Scientist: What surface does this binder cover, and what sequences do we start from? I have an ACT domain-containing protein from bacteria and an 82-residue minibinder.

Target: MEIAKQLAVFLDNRPGALARVCEAFSEAGINIHALSTSDTVDHSVVRMVVDNTQSAIWLLEENGAMVVEDEVLLIDNTNKPGELAKLARALGKAGINIEYLYCATAPKSRKGLLVLRVDDAAKALEALKSV

Starting binder: GVVLRLYIFKLPHPRTAPNGPGAISEHTRRDGKLITLKSIIENYVIFVITDDPDRPITAEEKARAEEVMRAAVAAVEAEVAQ

Structure prediction before any mutation:
Amino acid sequence: MEIAKQLAVFLDNRPGALARVCEAFSEAGINIHALSTSDTVDHSVVRMVVDNTQSAIWLLEENGAMVVEDEVLLIDNTNKPGELAKLARALGKAGINIEYLYCATAPKSRKGLLVLRVDDAAKALEALKSV
Amino acid sequence: GVVLRLYIFKLPHPRTAPNGPGAISEHTRRDGKLITLKSIIENYVIFVITDDPDRPITAEEKARAEEVMRAAVAAVEAEVAQ
Repeated sequence: MEIAKQLAVFLDNRPGALARVCEAFSEAGINIHALSTSDTVDHSVVRMVVDNTQSAIWLLEENGAMVVEDEVLLIDNTNKPGELAKLARALGKAGINIEYLYCATAPKSRKGLLVLRVDDAAKALEALKSV
Repeated sequence: GVVLRLYIFKLPHPRTAPNGPGAISEHTRRDGKLITLKSIIENYVIFVITDDPDRPITAEEKARAEEVMRAAVAAVEAEVAQ
């Protein structure tokens, strides 16, 4: 597990906005490792973990996108019952607030990536060393 | 014609401000026709975007965008100080 950068991209709630971003990343050779979306009235907030964060930011800004960085924990997670519960218990014991999380796991895969946003990433990393 | 837009997003979560709270960063598109200013204060993110499809943004137009950004930063700073 590691502390990494996540991008939060503010996209218009219009058809094709996400597709255009993904096409730009594909042309630049930037992979998206994980992605989650949420909506507001006029905009979608797309959270993504990508290869080469700095190139991704530059590309997004060249295309007029609104983007910010956040710190997240990346956790290699097994797709087994109880694994997420173990992580959540350890964080709760350490008094760490989970602000949000998302994961990418294929239904038949034993491996997944968990993206975790917490109020104290360094403390969370310490608390999760033994998990 | 030139267009100037202001966005203030209140995010549910804090906030990484790489150059300190309220610092203004800038991206100018290579053709000069779009300038984005960004500032982060706690869980607020401020964007000022000015663009013109026909010609590069002038220094006067950029200065106007900067003035709008500074006013927005001051307003958000006052809001978070309460």

Colleague: It covers a face of the target's strands, including Phe10, His43, Met66 and Val68, and a neighbouring helix bearing Trp58, Glu61 and Glu62. All structures and outcomes here are computed, not measured. Each trial modifies the template, meaning the best design so far.

Scientist: Would the binder's Arg29Lys variant be preferred over the starting template?

Colleague: No, the two are predicted to bind about equally. Arg29, in a loop, rests against target Glu62. Lysine only grazes it but keeps the positive charge, which may be enough. The template stays.

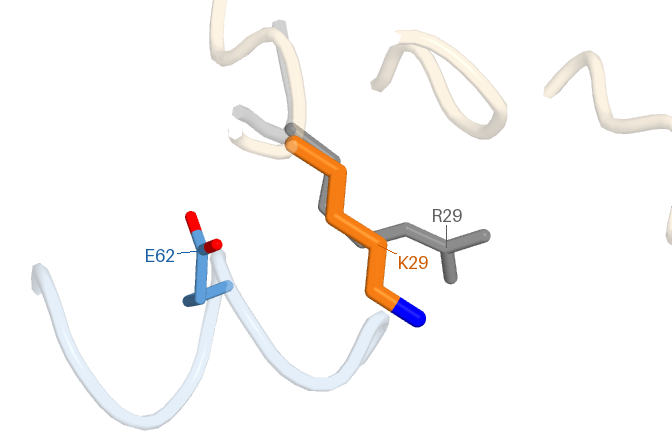
Arg29Lys beside target Glu62, with the old side chain gray, the new one orange and the target blue. These views use one predicted model apiece and draw its polar contacts as dashes; a bond that most other predictions lack is treated as absent in the text.

Scientist: Would ordering Phe47Thr give me a better binder?

Colleague: No, a far worse one is predicted. Binder Phe47, on strand 4, lies against target Phe10 and Met66. With threonine, no reliable binding arrangement emerges, probably because a small polar group cannot cover that hydrophobic patch.

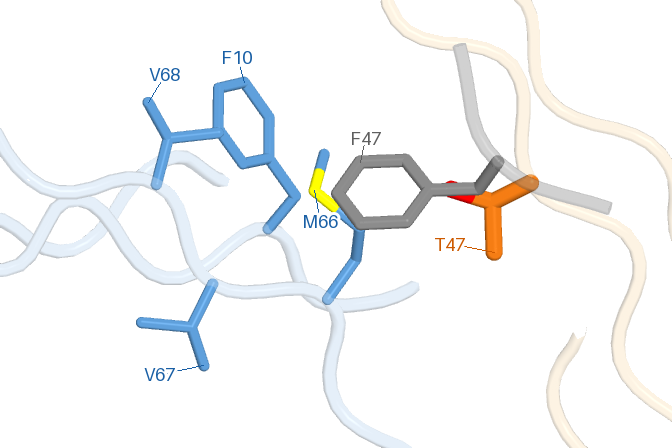
Phe47Thr with target Phe10, Met66, Val67 and Val68.

Scientist: Is Leu11Gln/Thr28Val/Phe47Val tighter or looser than the template?

Colleague: Far looser, by prediction, and its placement is uncertain. In the template, loop residue Leu11 joins Phe47 against target Phe10, while Thr28 on strand 2 just brushes target Glu62. Losing hydrophobic cover plausibly hurts, though the replacements cannot be judged separately.

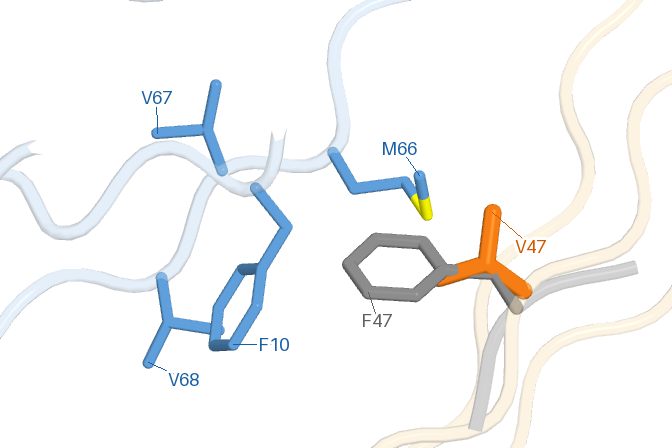
Phe47Val with target Phe10, Met66, Val67 and Val68.

Scientist: Would Arg15Glu/Thr50Val be preferred for engaging the target?

Colleague: Yes, it is predicted to bind better and becomes the template. Loop residue Arg15 hardly reaches target Asp70 and Arg117, whereas glutamate forms a salt bridge with target Arg47, despite sitting near the like-charged Asp70. Position 50, on strand 4, makes no lasting contact either way, and binder Val45 shifts from target Val68 to Phe10. The salt bridge may help, but neither replacement is tested alone.

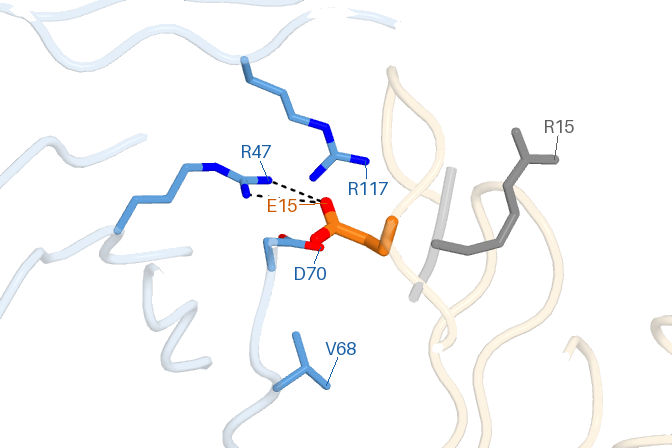
Arg15Glu with target Arg47, Val68, Asp70 and Arg117.

Scientist: Would Arg29Lys/Phe47Tyr improve on what I have now?

Colleague: No, predicted binding is far worse, with no dependable pose. The template's Arg29 meets target Glu62, and its Phe47 meets target Phe10, Met66 and Val67. Since Arg29Lys was neutral earlier, I suspect tyrosine's hydroxyl is poorly accommodated in that hydrophobic patch.

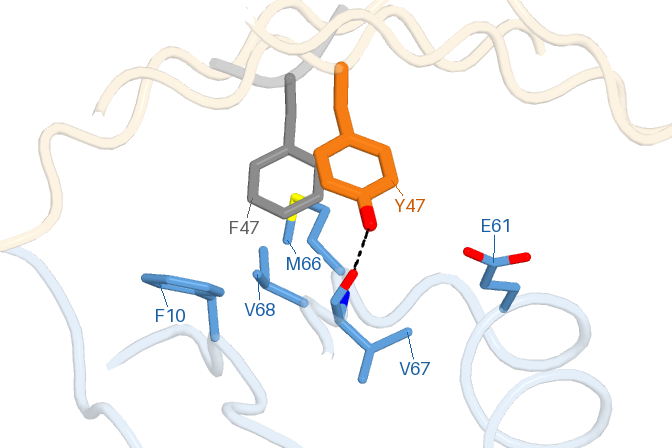
Phe47Tyr with target Phe10, Glu61, Met66, Val67 and Val68.

Scientist: Does Tyr7Thr/Pro14Gln/Phe47Leu tighten or loosen binding?

Colleague: It loosens predicted binding greatly, and the binder cannot be placed with confidence. Tyr7, on strand 1, normally lies against target His43 and Met66, and the backbone of loop residue Pro14 hydrogen-bonds to target Arg117. Removing the rings of both Tyr7 and Phe47 probably leaves target Met66 poorly covered.

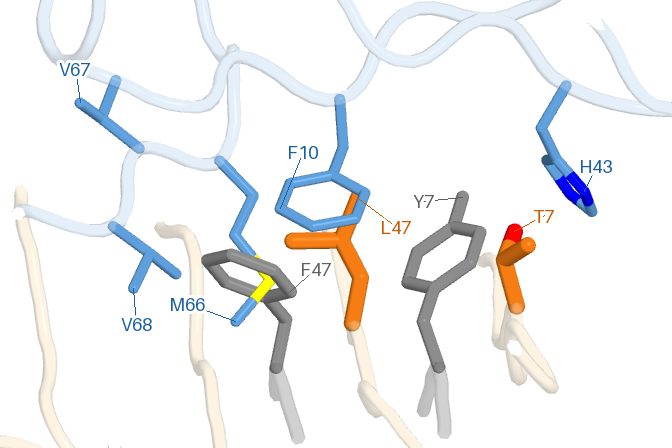
Phe47Leu and Tyr7Thr with target Phe10, His43, Met66, Val67 and Val68.

Scientist: Would Phe47Leu alone be preferred over the template?

Colleague: No, the template is expected to bind far better. This replacement is enough to leave the pose unresolved. Leucine is hydrophobic too, so target Phe10, Met66 and Val67 seem to need the size and flat shape of the ring.

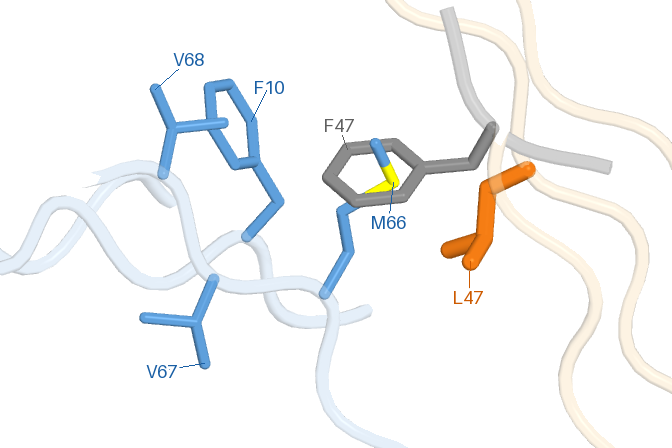
Phe47Leu with target Phe10, Met66, Val67 and Val68.

Scientist: Would ordering Glu15Val/His27Phe/Arg64Lys get me a better binder?

Colleague: Yes, a better one is predicted, and it becomes the template. On strand 2, Phe27 gives up histidine's hydrogen bonds to target Glu61 and Glu62, still lies against both, and also reaches target Trp58. Val15 trades the salt bridge for contact with target Val68. Binder position 64, in helix 1, has no stable contact before or after. Added nonpolar contact may explain the gain, though the credit cannot be divided.

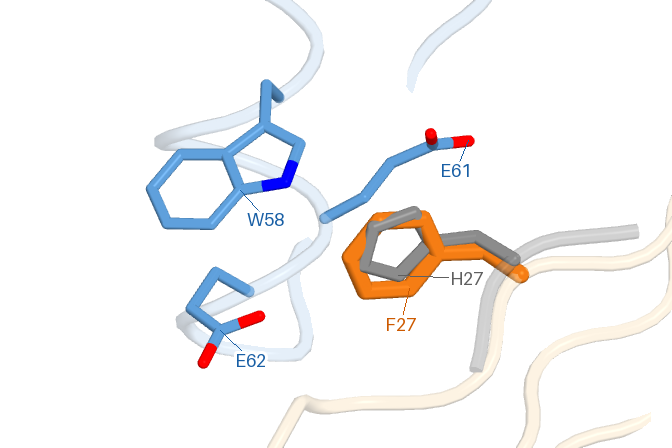
His27Phe with target Trp58, Glu61 and Glu62.

Scientist: Relative to that template, is Phe9Met tighter or looser?

Colleague: Looser, as modelled. Phe9, on strand 1, touches target Phe10, His43 and Met66. Methionine keeps the first two but misses Met66, suggesting that a broad ring spans this site better than a flexible chain.

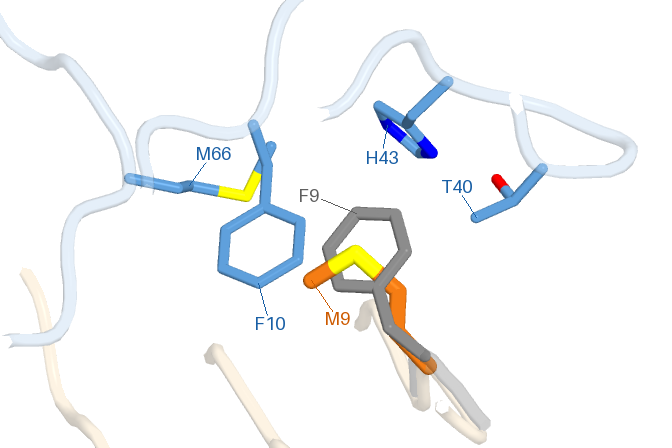
Phe9Met with target Phe10, Thr40, His43 and Met66.

Scientist: Would Phe47Trp be favored over the template?

Colleague: No, its computed binding is far worse. Tryptophan reaches target Met66, Val67 and Val68 but loses Phe10. Binder Tyr7 also leaves target His43, binder Leu34 leaves target Gly64, and binder Thr16 loses its backbone hydrogen bond to target Asp70. The larger ring seems to unsettle the wider interface.

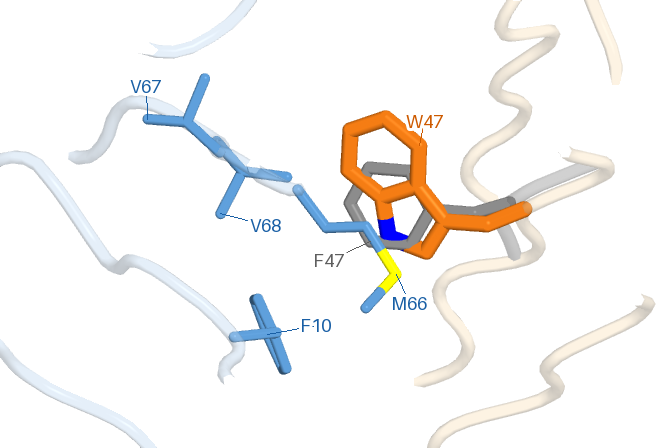
Phe47Trp with target Phe10, Met66, Val67 and Val68.

Scientist: Would I get a better binder from Pro14Tyr/Val15Tyr/Phe27Arg?

Colleague: No, a much worse one is expected. Tyr14 keeps the backbone bond to target Arg117, Tyr15 spreads over target Ala8, Val68 and Asp70, and binder Val45 regains Val68. Arg27 forms a salt bridge with target Glu61 but leaves Trp58 and Glu62. Binder His13 loses target Arg47 and Glu99, and binder Thr16 loses Asp70. Those losses apparently outweigh the gains.

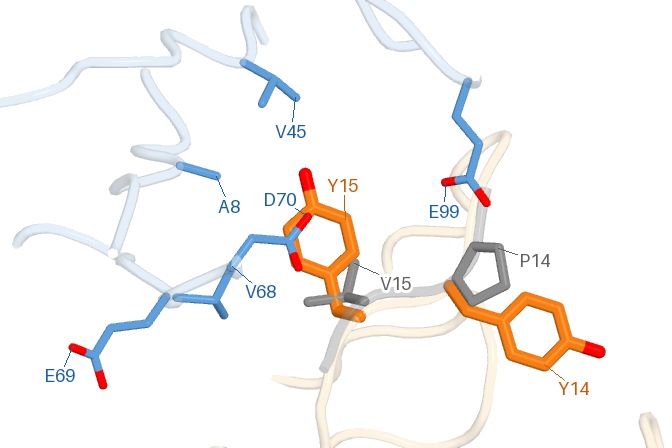
Val15Tyr and Pro14Tyr with target residues including Ala8, Val68, Asp70 and Glu99.

Scientist: Is Pro12Glu a tighter or a looser binder?

Colleague: Tighter in the predictions, so it becomes the template. Neither residue at this loop position holds a steady contact. Next door, His13 exchanges its hydrogen bond to target Arg47 for one to the backbone of target Glu99, and binder Val15 settles against target Asp70. Removing proline's constraint may let the loop sit better.

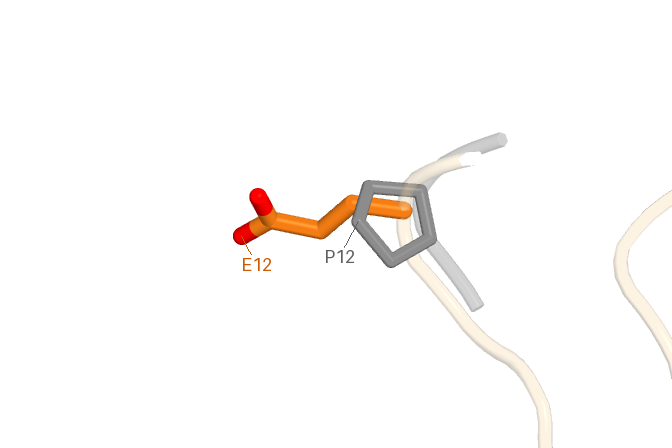
Pro12Glu, with no target residue near enough to be drawn.

Scientist: Would Pro14Val/Val15Glu/Ile49Leu be preferred?

Colleague: No, the template has the better predicted binding. Val14 and Glu15 only skim target Asp70 and Arg117, giving up the backbone bond to Arg117 and the packing against Asp70. On strand 4, Leu49 touches target Met66 as isoleucine does. Binder His13 and Thr16 lose their backbone-mediated bonds to target Glu99 and Asp70, and binder Leu34 leaves target Gly64. Glu15 belonged to an earlier gain, so its effect may depend on its neighbours.

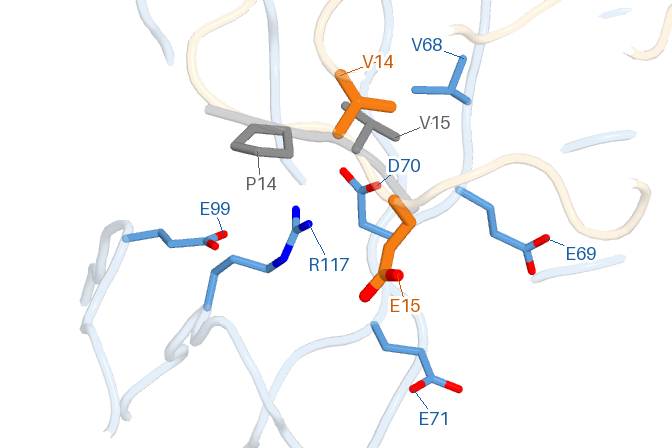
Val15Glu and Pro14Val with target residues including Asp70, Glu99 and Arg117.

Scientist: Would ordering Asp51Glu/Pro53Glu give me something better?

Colleague: No, an equivalent binder is predicted, and the template stays. Position 51 on strand 4 and position 53 in a loop make no persistent target contact before or after, which fits that result.

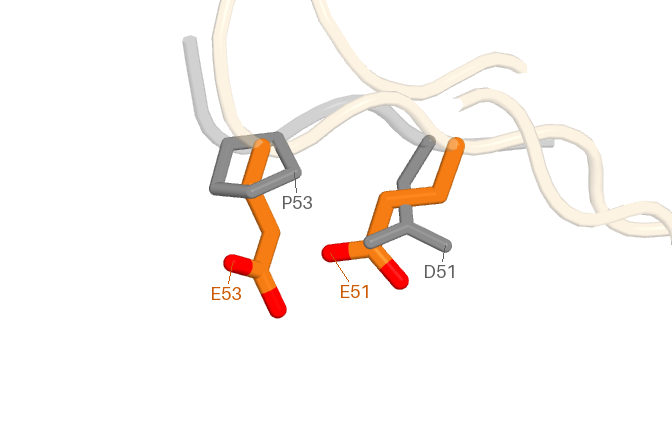
Asp51Glu and Pro53Glu, with no target residue close enough to show.

Scientist: Does Phe27Glu bind more tightly or more loosely?

Colleague: Far more loosely, as computed. Glutamate loses target Trp58 and Glu62 and puts a negative charge beside target Glu61. Binder Arg29 picks up Trp58 and a salt bridge to Glu61, but binder Arg30 loses Trp58 and its bridge to Glu62, and binder Leu34 leaves target Gly64. Repulsion probably compounds the loss of the ring.

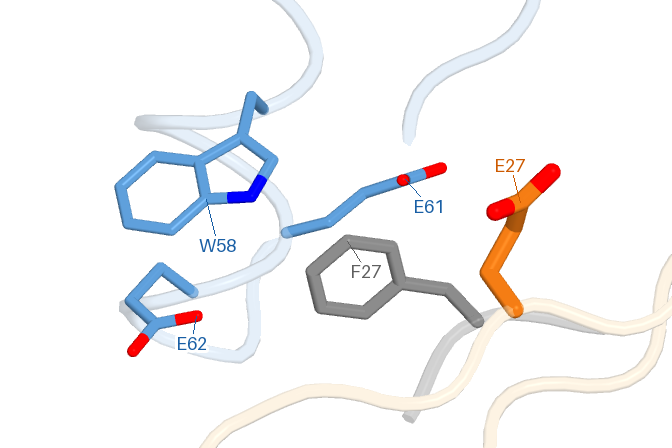
Phe27Glu with target Trp58, Glu61 and Glu62.

Scientist: Would Phe27Gln/Arg30Ile engage the target better than the template?

Colleague: No, it is predicted to bind far worse. Gln27 retains only target Glu61. In the loop, Ile30 keeps arginine's contacts with target Trp58 and Glu62, including the backbone hydrogen bond, but cannot form the salt bridge. Either loss could contribute.

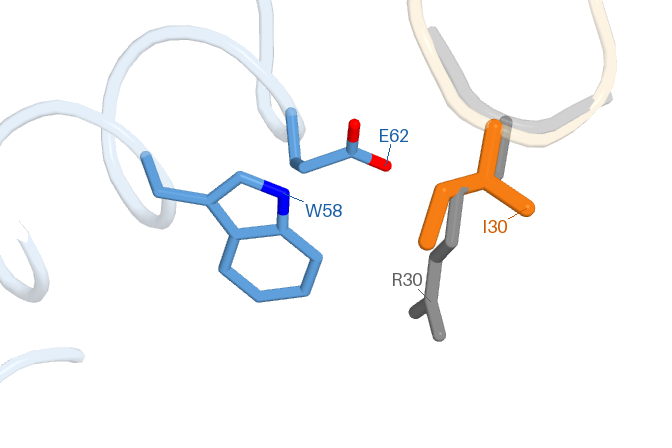
Arg30Ile with target Trp58 and Glu62.

Scientist: Would Leu11Ile/Phe27Met/Phe47Gln be a better one to order?

Colleague: No, it is modelled as far worse, without a trustworthy pose. It alters the binder's contacts with target Phe10, the Trp58 helix and the stretch from Met66 to Val68 all at once. Polar Gln47 is a likely culprit, given the other replacements there.

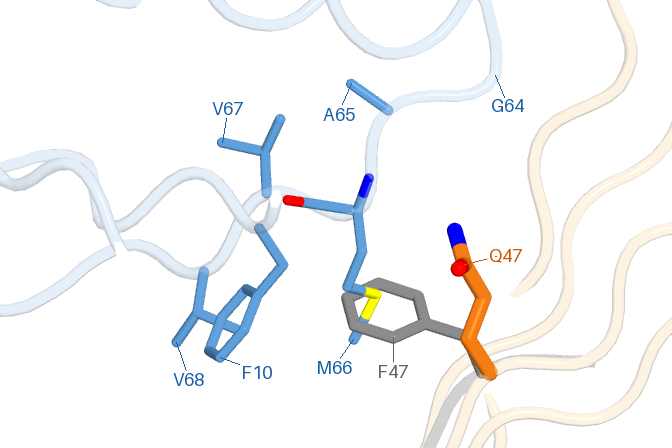
Phe47Gln with target residues including Phe10, Met66, Val67 and Val68.

Scientist: Is Arg30Phe tighter or looser than the template?

Colleague: Neither; predicted affinity is about the same, so the template stays. Phe30 keeps the backbone hydrogen bond to target Glu62 but loses the salt bridge and the packing against target Trp58 and Glu62. Those side-chain contacts appear dispensable, which points toward Gln27 as the larger problem in Phe27Gln/Arg30Ile.

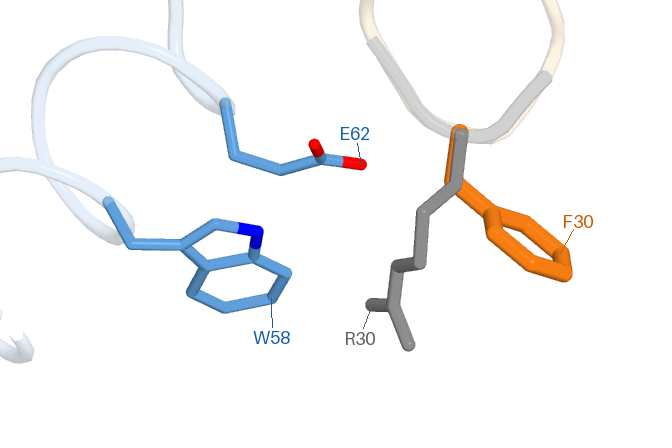
Arg30Phe with target Trp58 and Glu62.

Scientist: Would Phe27Asn be preferred over the template?

Colleague: No, it is expected to bind worse. Asparagine touches target Glu61 but loses Trp58 and Glu62, and binder Arg30 also slips off Trp58. A short polar side chain seems unable to cover this part of the helix.

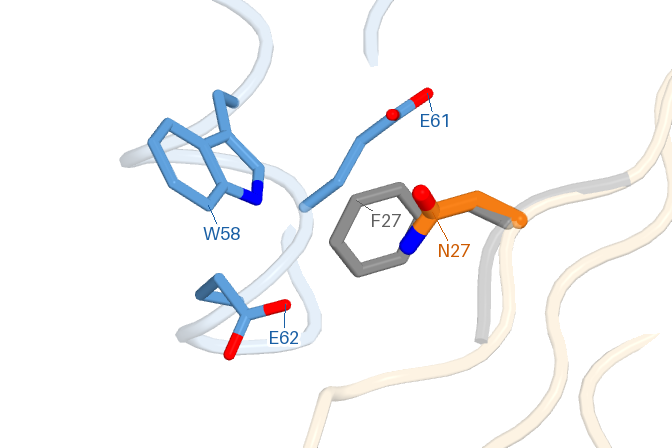
Phe27Asn with target Trp58, Glu61 and Glu62.

Scientist: Which design is best overall?

Colleague: The template that emerges from the Pro12Glu trial. Relative to the start it carries Pro12Glu/Arg15Val/His27Phe/Thr50Val/Arg64Lys, and it is predicted to bind far better, with a confidently modelled interface.

Final binder: GVVLRLYIFKLEHPVTAPNGPGAISEFTRRDGKLITLKSIIENYVIFVIVDDPDRPITAEEKAKAEEVMRAAVAAVEAEVAQ

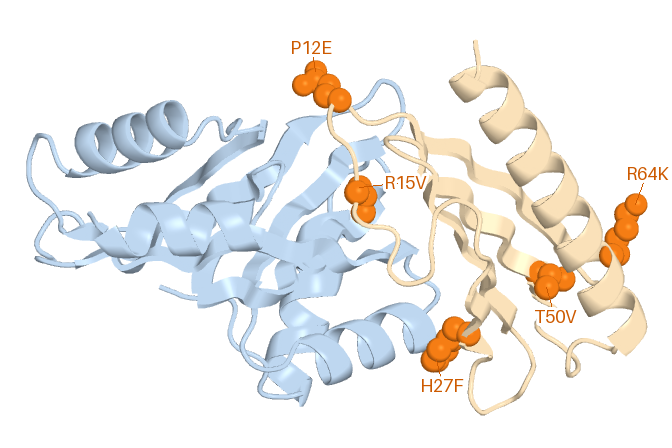
The whole final complex, with the target pale blue, the binder pale orange and the side chains that differ from the start as orange spheres.

Scientist: So what does this target want from a binder?

Colleague: The predictions favor closely fitted aromatic rings over target Phe10 and Met66. Binder position 47 is the most demanding: every variant with a smaller, larger or more polar residue than phenylalanine fares far worse. Binder position 9 also prefers phenylalanine to methionine. The binder's Tyr7, Leu11 and Ile49 surround this patch, and its Lys38 forms a salt bridge with target Glu61, though none of these is tested alone.

Against the target helix, the predictions favor binder Phe27, which reaches target Trp58. Avoid short polar residues there, and especially a negative charge beside target Glu61. In the binder's loop, they favor Glu12 over proline, with hydrogen bonds from His13, Pro14 and Thr16 to target Glu99, Arg117 and Asp70, respectively, kept intact. Binder positions 29, 30, 51 and 53 tolerate some change, but show no predicted gain from it.